Engineer: The target is Immunity protein 8 from Aggregatibacter, possibly one domain of it: MKGKLKLIMDSNGEIDLENYSPKSDFFCMNILLGIGLNDDNKIDYFELRICSIKWIELNEEYPIILRNTLIVKKYNYKELLKTLENYICKCEGSSWEDISLKLSRYFSWEFENYLEI

The starting nanobody, numbered sequentially along its chain, is: EVQLVESGGGLVQPGGSLRLSCAASGFTFSSYDMSWVRQAPGKGLEWIGRILTDGLENYNPSLKSLVTISRDNSKNTLYLQMNSLRAEDTATYYCARAKRPGFPRFGGMIEDLAYWGQGTTVTVSS

A model of the two together, with the target as the first chain:
């Protein structure tokens, strides 16, 4: 079984990702990913921060260990989508639990703190 | 005025199945994500899951194997199918609508709900 990206949008609902055209290479945004299995309507939500190199340079405190962050030189929706889809489809396993664990290496899983108790 | 009316609750034996319905009115049903929430006697609210406007389904991991949410936009109706019911599934079941149409829901399960029905009671007992 493989992961399948089924939903991608701005986490705040403010930006149309496909038509977004930032004025500069200085941006950082959270995106929501809906990921499930092929031919299945069930999804889990994951979150990823997309940041330009320039934004990271000016806004983070160093040294830094980054989590759940995709770093890009410039915004390009088609390249973003291709990068995410390529990684997600390589997350293979015998169960959704196996796949979601692999996805959680790079993406924040919506339930990662829900089951801690 | 937004109205949500749940039905289909009642007494069911352990191991049984039950389908709940939620009749919606006063808003464009097809434009909103819809959720089911339950409250066992003396307990807090437990989010069951939601169905998005395009039919994608997102569930509480603890309940994902036991329940299925569906919607019929032509009838303005939300459904909850429950299988292999246990005594711990005894609760009042609520239908609820998202605060905003088409808005992302990361991390805000119950907090993103604005309108609630009165609930329907399910009792699982022999």

Analyst: Every structure and outcome here comes from computation, not from laboratory measurement.

Engineer: In the binder's CDR2, Arg50 grazes target Tyr45 and Glu110, and Tyr59 rests against target Lys42. If the starting design acquires Arg50His/Tyr59Lys, which way does binding move?

Analyst: Sharply downward, the prediction says, so the starting design remains the running best. The variant has no reliable placement on the target, leaving no contacts to show which change matters.

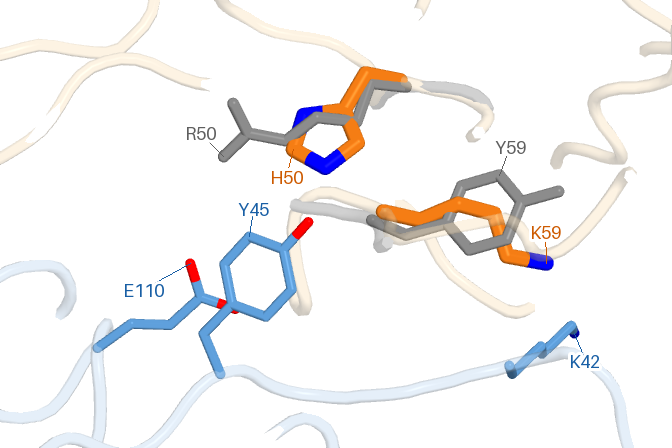
Arg50His/Tyr59Lys laid onto the earlier pose, with old side chains gray, new ones orange, and target Lys42, Tyr45 and Glu110 blue. Throughout, dashed lines are the polar contacts of just the one model drawn; a bond that most other predictions lack is treated as absent in the text.

Engineer: Asp54 in CDR2 has no lasting contact with the target. True or false: the Asp54Asn variant and the running best bind about equally?

Analyst: False; it is predicted to bind better, and the change is kept. Asn54 makes no lasting contact either, so the benefit may be indirect. Binder Phe103 reaches target Ser11, and target Glu110 hydrogen-bonds to the binder's Gly107 backbone instead of its Asn58.

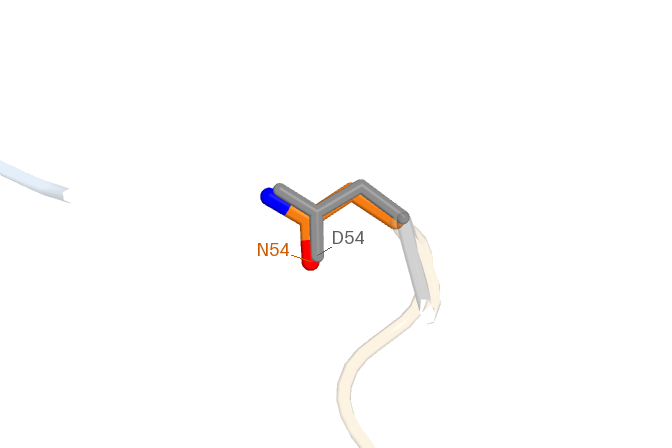
Asp54Asn, with no target residue close enough to draw.

Engineer: Binder Tyr59 lies against target Lys42. Does Tyr59Phe improve binding, or is it a liability?

Analyst: Neither; it is predicted to be neutral, so tyrosine stays. Phe59 still touches that lysine, which gains a hydrogen bond to the binder's Val67 backbone. The tyrosine hydroxyl appears dispensable.

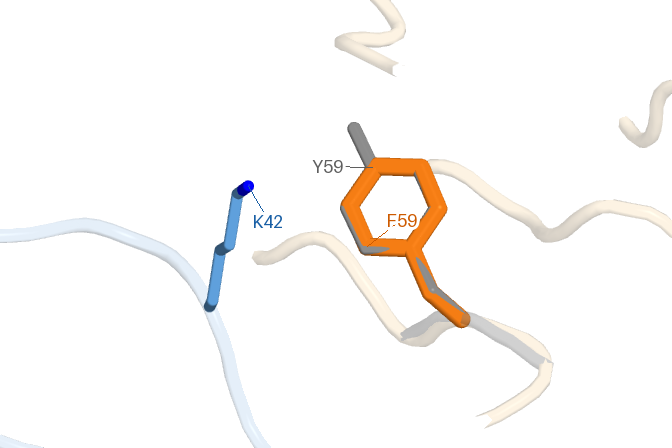
Tyr59Phe beside target Lys42.

Engineer: In CDR3, Pro101 has no stable target contact, while Met109 leans on target Phe111. What would you expect from Pro101Lys/Met109Tyr?

Analyst: Expect stronger binding, and both changes carry forward. Lys101 finds no stable partner, but Tyr109 touches target Phe111 and Ile117 and hydrogen-bonds to target Glu110. That glutamate regains its bond to binder Asn58 while losing those to binder Arg50 and Gly107. A ring bearing a hydroxyl plausibly suits this partly greasy, partly charged patch, though neither change is isolated.

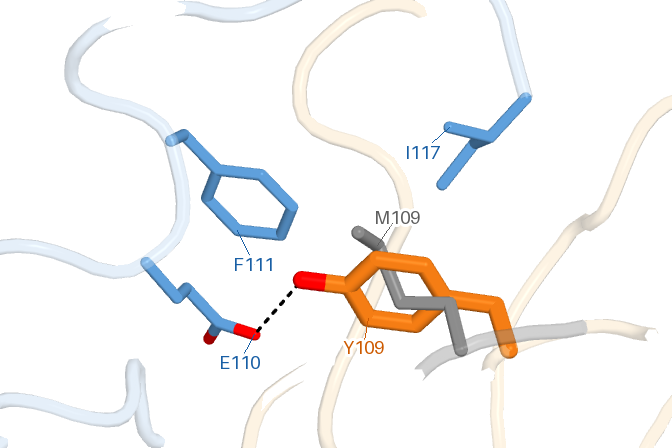
Met109Tyr with target Glu110, Phe111 and Ile117.

Engineer: Asn58 in CDR2 hydrogen-bonds to the target's Ile43 backbone and Glu110, and touches its Tyr45. Suppose the running best acquires Asn58Arg: where does binding go?

Analyst: Probably nowhere; predicted binding stays flat, and asparagine remains. Arg58 lies against target Ile43 and Tyr45 and forms a salt bridge with target Glu110, which may offset the lost backbone bond.

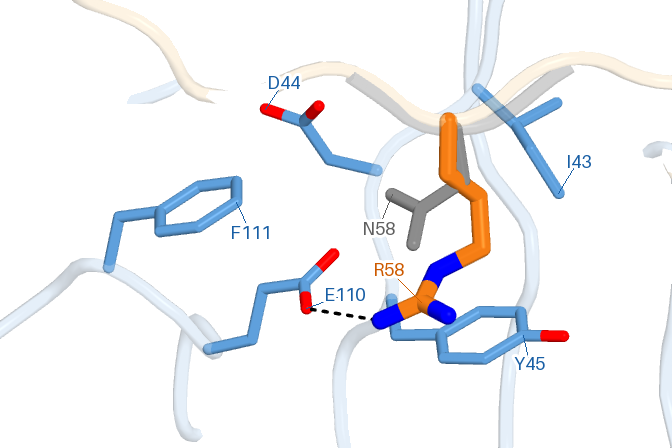
Asn58Arg among target Ile43, Tyr45 and Glu110.

Engineer: Binder Tyr109 engages target Glu110, Phe111 and Ile117, while its CDR3 neighbour Ile110 has no regular partner. Is it true that Tyr109Trp/Ile110Arg binds about as well as the running best?

Analyst: No; modelled binding is weaker, and the pair is dropped. Trp109 trades those contacts for target Tyr114, and binder Arg110 finds no partner. Losing the tyrosine's hydrogen bond may contribute, but the added charge could also matter.

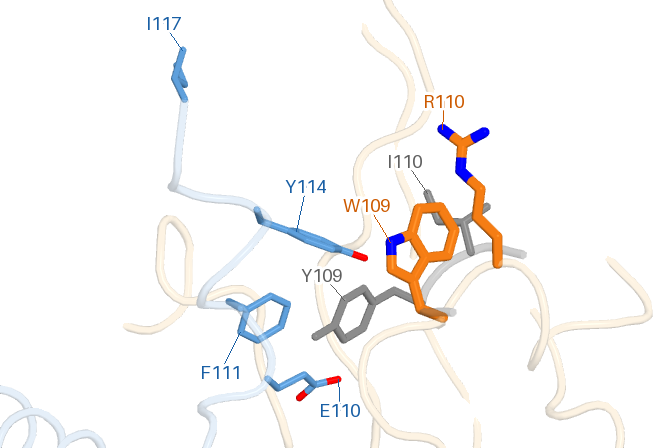
Tyr109Trp/Ile110Arg with target Glu110, Phe111, Tyr114 and Ile117.

Engineer: In CDR3, Phe103 touches target Asn12 and Gly13, and Phe106 nestles among target Leu32, Tyr45, Phe46, Glu47, Ser108, Trp109 and Glu110. Binder Ile110 is unengaged. Does Phe103Leu/Phe106Leu/Ile110Arg help or hurt?

Analyst: It hurts predicted binding and is set aside. Leu103 only brushes target Leu7 and Met9, and Leu106 only skims target Leu32 and Tyr45. Binder Arg110 gains a salt bridge with target Glu47, while binder Tyr109 loses its hydrogen bond. The leucines probably fill less of the surface than the rings, though the three effects cannot be separated.

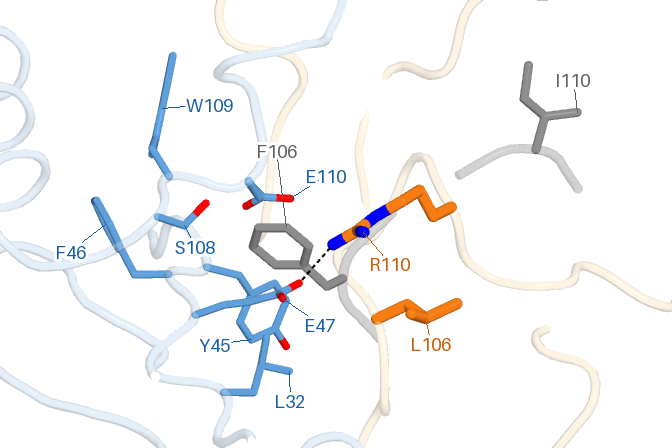
Phe106Leu/Ile110Arg with target Leu32, Tyr45, Glu47 and Trp109.

Engineer: What do you expect from Tyr59Glu, which replaces the binder's ring beside target Lys42 with an acid?

Analyst: Expect roughly unchanged binding, so the running best stands. Glu59 keeps the contact, and both it and binder Glu57 form salt bridges with that lysine. The cost of pulling charges out of water may cancel their attraction.

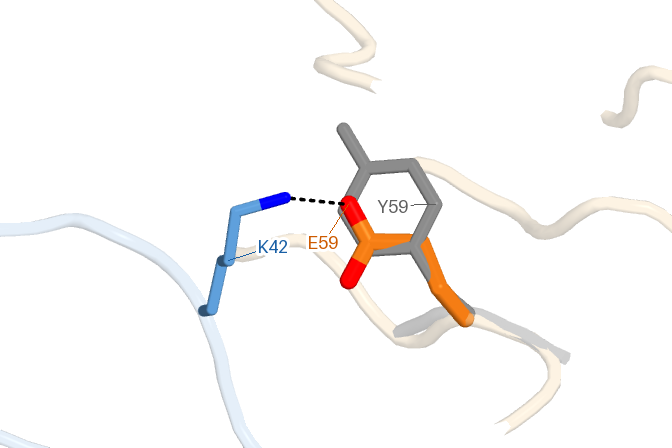
Tyr59Glu next to target Lys42.

Engineer: Glu57 in CDR2 pairs backbone to backbone with target Asn41 and Ile43 and touches target Lys42. Binder Tyr109 bonds to target Glu110 and meets target Phe111 and Ile117. Which direction would Glu57Phe/Tyr109Phe take binding?

Analyst: Steeply downward in the prediction, so neither is kept. Phe57 preserves the backbone pairing, while Phe109 touches target Glu110, Phe111 and Tyr114 without a hydrogen bond. Binder Asn58 also loses its hold on target Ile43 and Tyr45. The missing hydroxyl, the missing acid near the lysine, or both could be responsible.

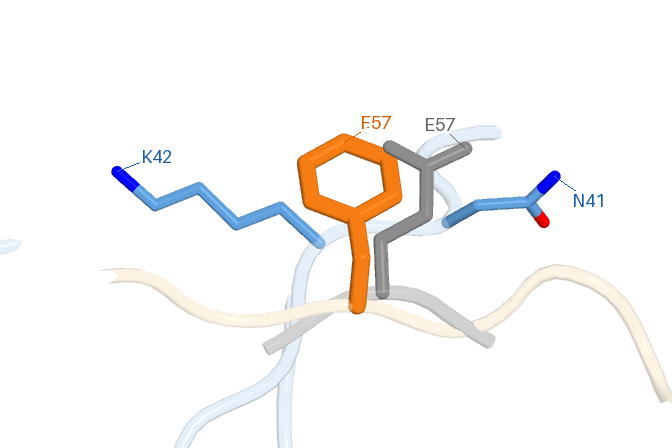
Glu57Phe alongside target Asn41 and Lys42.

Engineer: Binder Asn58 links the target's Ile43 backbone, Tyr45 and Glu110. True or false: Asn58Tyr leaves binding about the same?

Analyst: False; computed binding is far worse, and asparagine stays. Tyr58 touches target Ile43, Asp44, Tyr45 and Phe111 and still bonds to the glutamate, but the backbone bond is gone. Unlike arginine, the rigid ring offers no salt bridge in exchange, which may explain the difference.

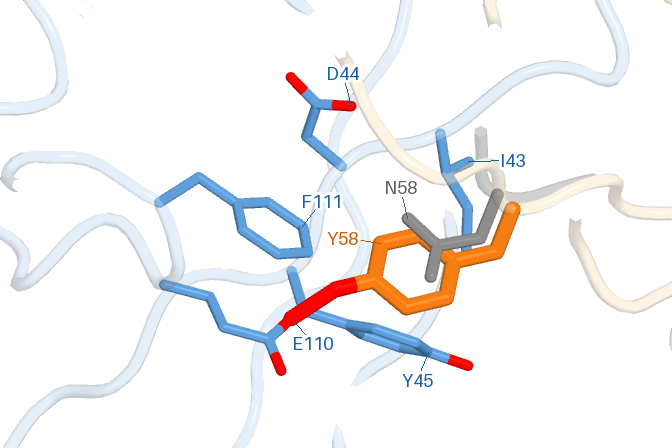
Asn58Tyr among target Ile43, Asp44, Tyr45, Glu110 and Phe111.

Engineer: Tyr59Val shrinks the binder side chain resting on target Lys42. Is that an improvement or a liability?

Analyst: Neither, by the prediction, and it is not adopted. Val59 still reaches the lysine, which also bonds to the binder's Val67 backbone. Since phenylalanine and glutamate are tolerated too, this contact seems to need no particular chemistry.

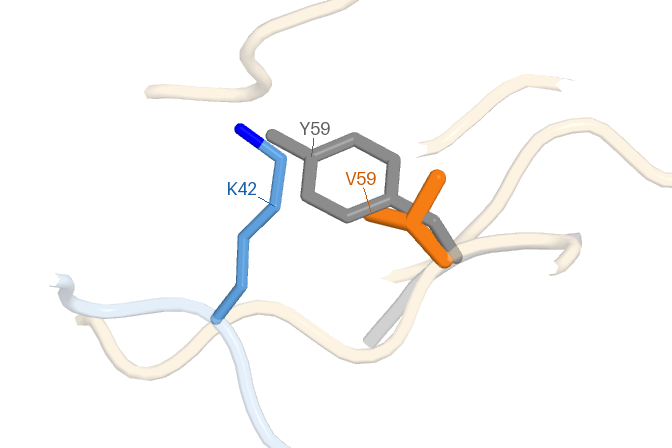
Tyr59Val beside target Lys42.

Engineer: Leu56 in CDR2 sits against target Lys6, Asn41 and Ile43, and binder Asn58 bonds to target Ile43 and Glu110. What should I expect from Leu56Trp/Asn58Gln?

Analyst: Expect weaker binding, so the pair is left behind. Trp56 adds target Leu7 to the leucine's contacts, while Gln58 touches target Ile43 and Tyr45 but makes neither hydrogen bond. Glutamine's extra length may misplace the amide, although tryptophan's bulk could share the blame.

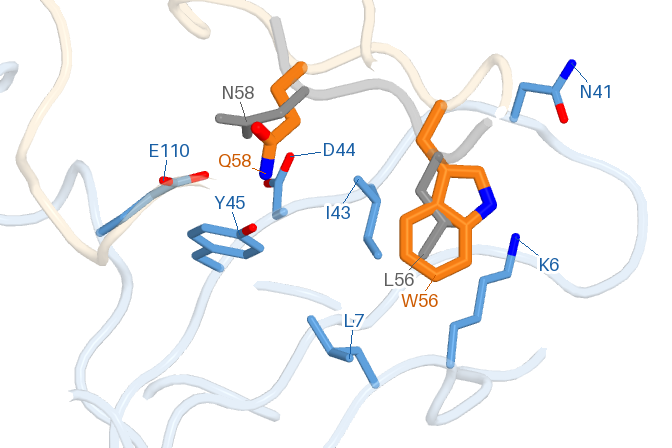
Leu56Trp/Asn58Gln with target Lys6, Leu7, Ile43, Tyr45 and Glu110.

Engineer: Leu52 in CDR2 lightly brushes target Ile43 and Tyr45, and binder Phe103 meets target Asn12 and Gly13. Where would binding head with Leu52Trp/Phe103Leu?

Analyst: Far downward, as modelled, leaving the running best in place. Trp52 presses against target Leu7, Ile43 and Tyr45, but Leu103 hardly reaches target Met9, and binder Tyr109 comes off target Phe111. Crowding at position 52 and losing the ring at 103 are both plausible causes.

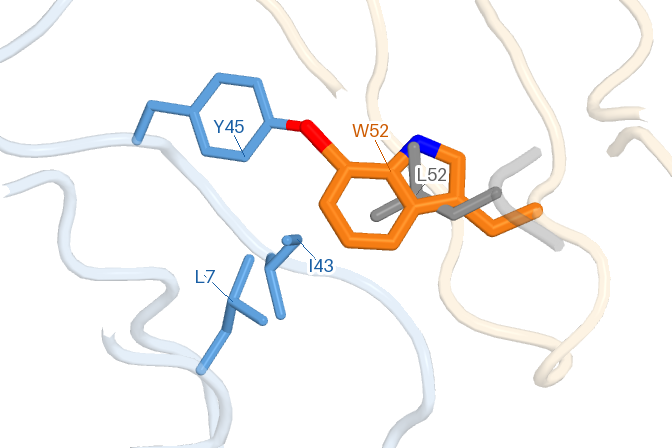
Leu52Trp with target Leu7, Ile43 and Tyr45.

Engineer: Asn58Asp puts an acid in place of the binder amide that bonds to target Ile43 and Glu110. Does the claim of roughly equal binding hold?

Analyst: No; the variant is predicted to bind much worse and is discarded. Asp58 touches target Ile43 and Tyr45, but its side chain cannot donate hydrogen bonds and brings a negative charge close to target Glu110. Repulsion probably compounds the lost bonds.

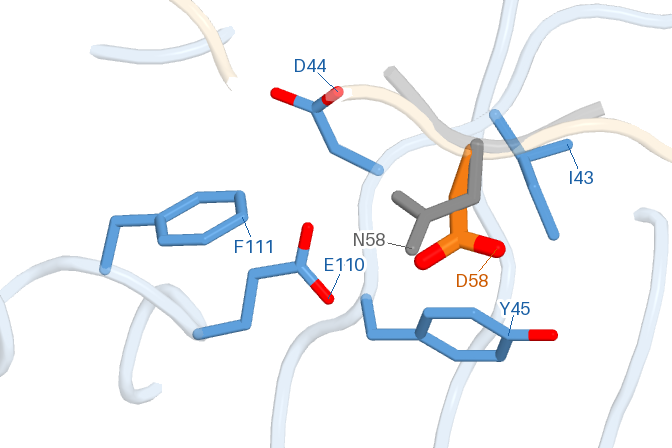
Asn58Asp among target Ile43, Tyr45 and Glu110.

Engineer: Binder Arg50 just reaches target Tyr45 and Glu110, while Pro104 in CDR3 tucks against target Leu7, Met9, Leu32 and Tyr45. Is Arg50Tyr/Pro104Ala a benefit or a liability?

Analyst: A large predicted liability, so it is not retained. Tyr50 has no lasting contact, Ala104 makes only a backbone hydrogen bond to target Tyr45, and binder Phe106 loses target Leu32, Tyr45 and Phe46. Proline may shape the loop that seats this ring, but removing the arginine could matter too.

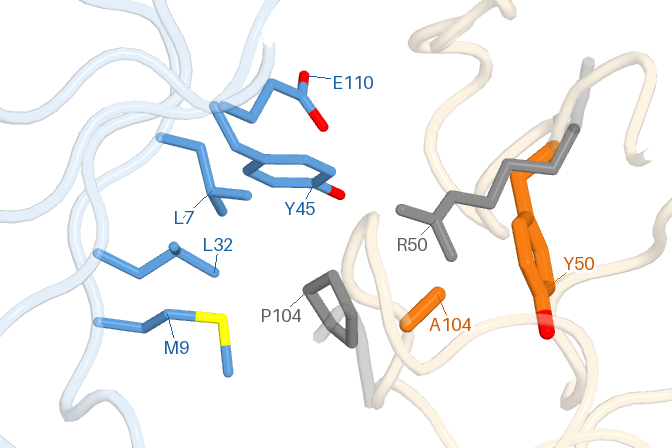
Arg50Tyr/Pro104Ala with target Leu7, Met9, Leu32, Tyr45 and Glu110.

Engineer: Asp33 in CDR1 and Lys99 and Gly108 in CDR3 all lack stable target contacts. What is your expectation for Asp33Val/Lys99Ser/Gly108Asp?

Analyst: Expect stronger binding, and this becomes the running best. None of the new residues holds the target directly. Binder Phe103 shifts from target Asn12 to Leu7, and the binder's Pro104 backbone bonds to target Tyr45, while binder Asn58 and Asn60 give up some contact. CDR3 may settle differently, but the contacts single out no change.

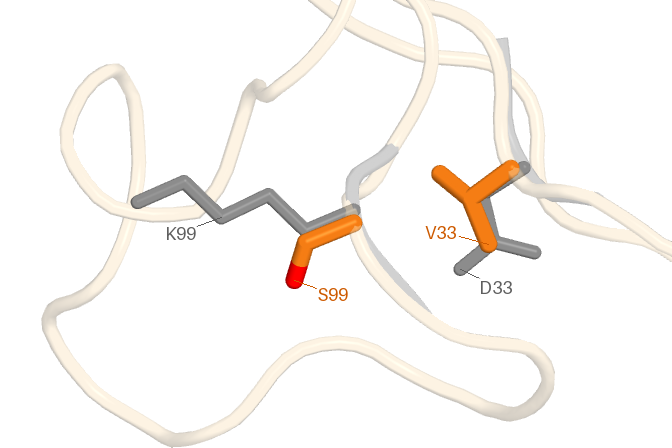
Asp33Val/Lys99Ser, with no target residue near enough to show.

Engineer: Binder Leu56 still meets target Lys6, Asn41 and Ile43. If the running best takes on Leu56Ile, which way does binding shift?

Analyst: Strongly downward in the prediction, so leucine stays. Ile56 retains only target Ile43, binder Glu57 no longer rests on target Asn41, and binder Pro104 loses its backbone bond. Isoleucine branches closer to the backbone, which suggests that shape matters here beyond greasiness.

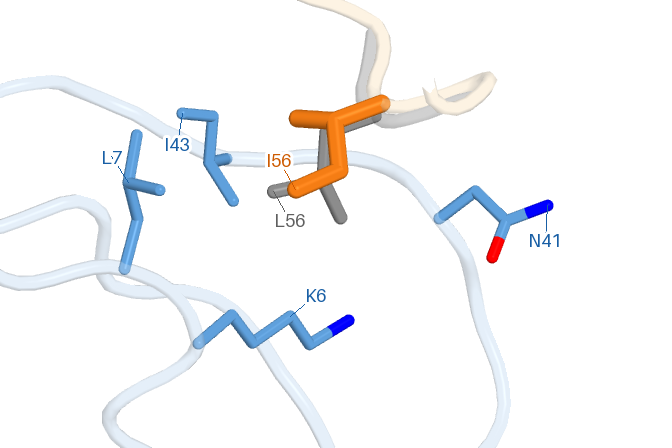
Leu56Ile with target Lys6, Leu7, Asn41 and Ile43.

Engineer: Binder Leu56 has those same partners, Phe103 lies on target Leu7 and Met9, and Arg105 in CDR3 skims target Ser11, Asn12 and Tyr45. True or false: Leu56Ile/Phe103Asp/Arg105Ile binds about as well as the running best?

Analyst: False; predicted binding is far weaker, and the variant is dropped. No dependable bound arrangement emerges, so contacts cannot explain it. Leu56Ile is already costly alone, and an acid facing a greasy patch may add to the harm.

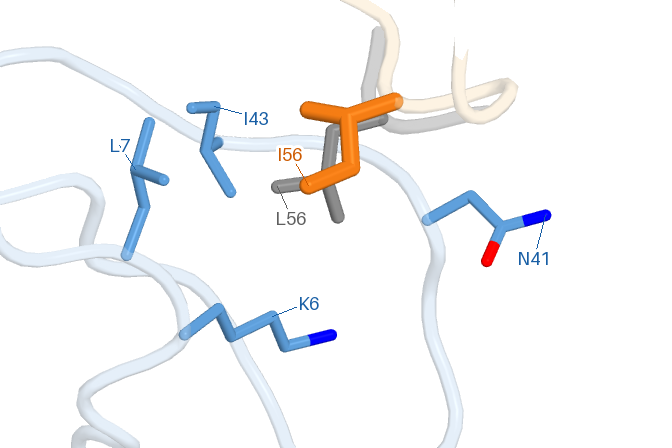
Leu56Ile from the combined variant, with target Lys6, Leu7, Asn41 and Ile43.

Engineer: Which design is best overall?

Analyst: The one carrying Asp33Val/Asp54Asn/Lys99Ser/Pro101Lys/Gly108Asp/Met109Tyr. It is predicted to bind far better than the start, with a confidently modelled interface. Its sequence is: EVQLVESGGGLVQPGGSLRLSCAASGFTFSSYVMSWVRQAPGKGLEWIGRILTNGLENYNPSLKSLVTISRDNSKNTLYLQMNSLRAEDTATYYCARASRKGFPRFGDYIEDLAYWGQGTTVTVSS

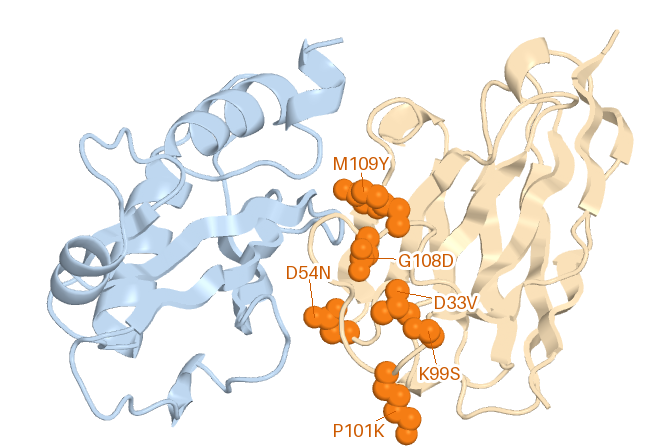
The final complex, with the target pale blue, the binder pale orange, and side chains that differ from the start as orange spheres.

Engineer: What does this target want from a binder?

Analyst: The predictions favor a CDR2 that pairs its Glu57 backbone with target Asn41 and Ile43, flanked by leucine at 56 and asparagine at 58. Arginine is tolerated at 58, and position 59 accepts varied side chains. In the framework, Trp47 and Pro61 cover target Phe111, and Lys64 forms a salt bridge with target Asp44.

In CDR3, they favor Phe103 on target Leu7 and Met9, Pro104 and Phe106 around target Tyr45, and Tyr109 joining target Glu110 and Phe111, although these preferences rest on combined changes. Positions without direct contacts also deserve attention, as Asp54Asn shows.

They disfavor isoleucine at binder position 56, aspartate or tyrosine at 58, and the combinations that replace Arg50, strip CDR3 of its phenylalanine rings or remove the Tyr109 hydroxyl. Preserving shape and well-placed hydrogen bonds appears to matter more than adding contacts.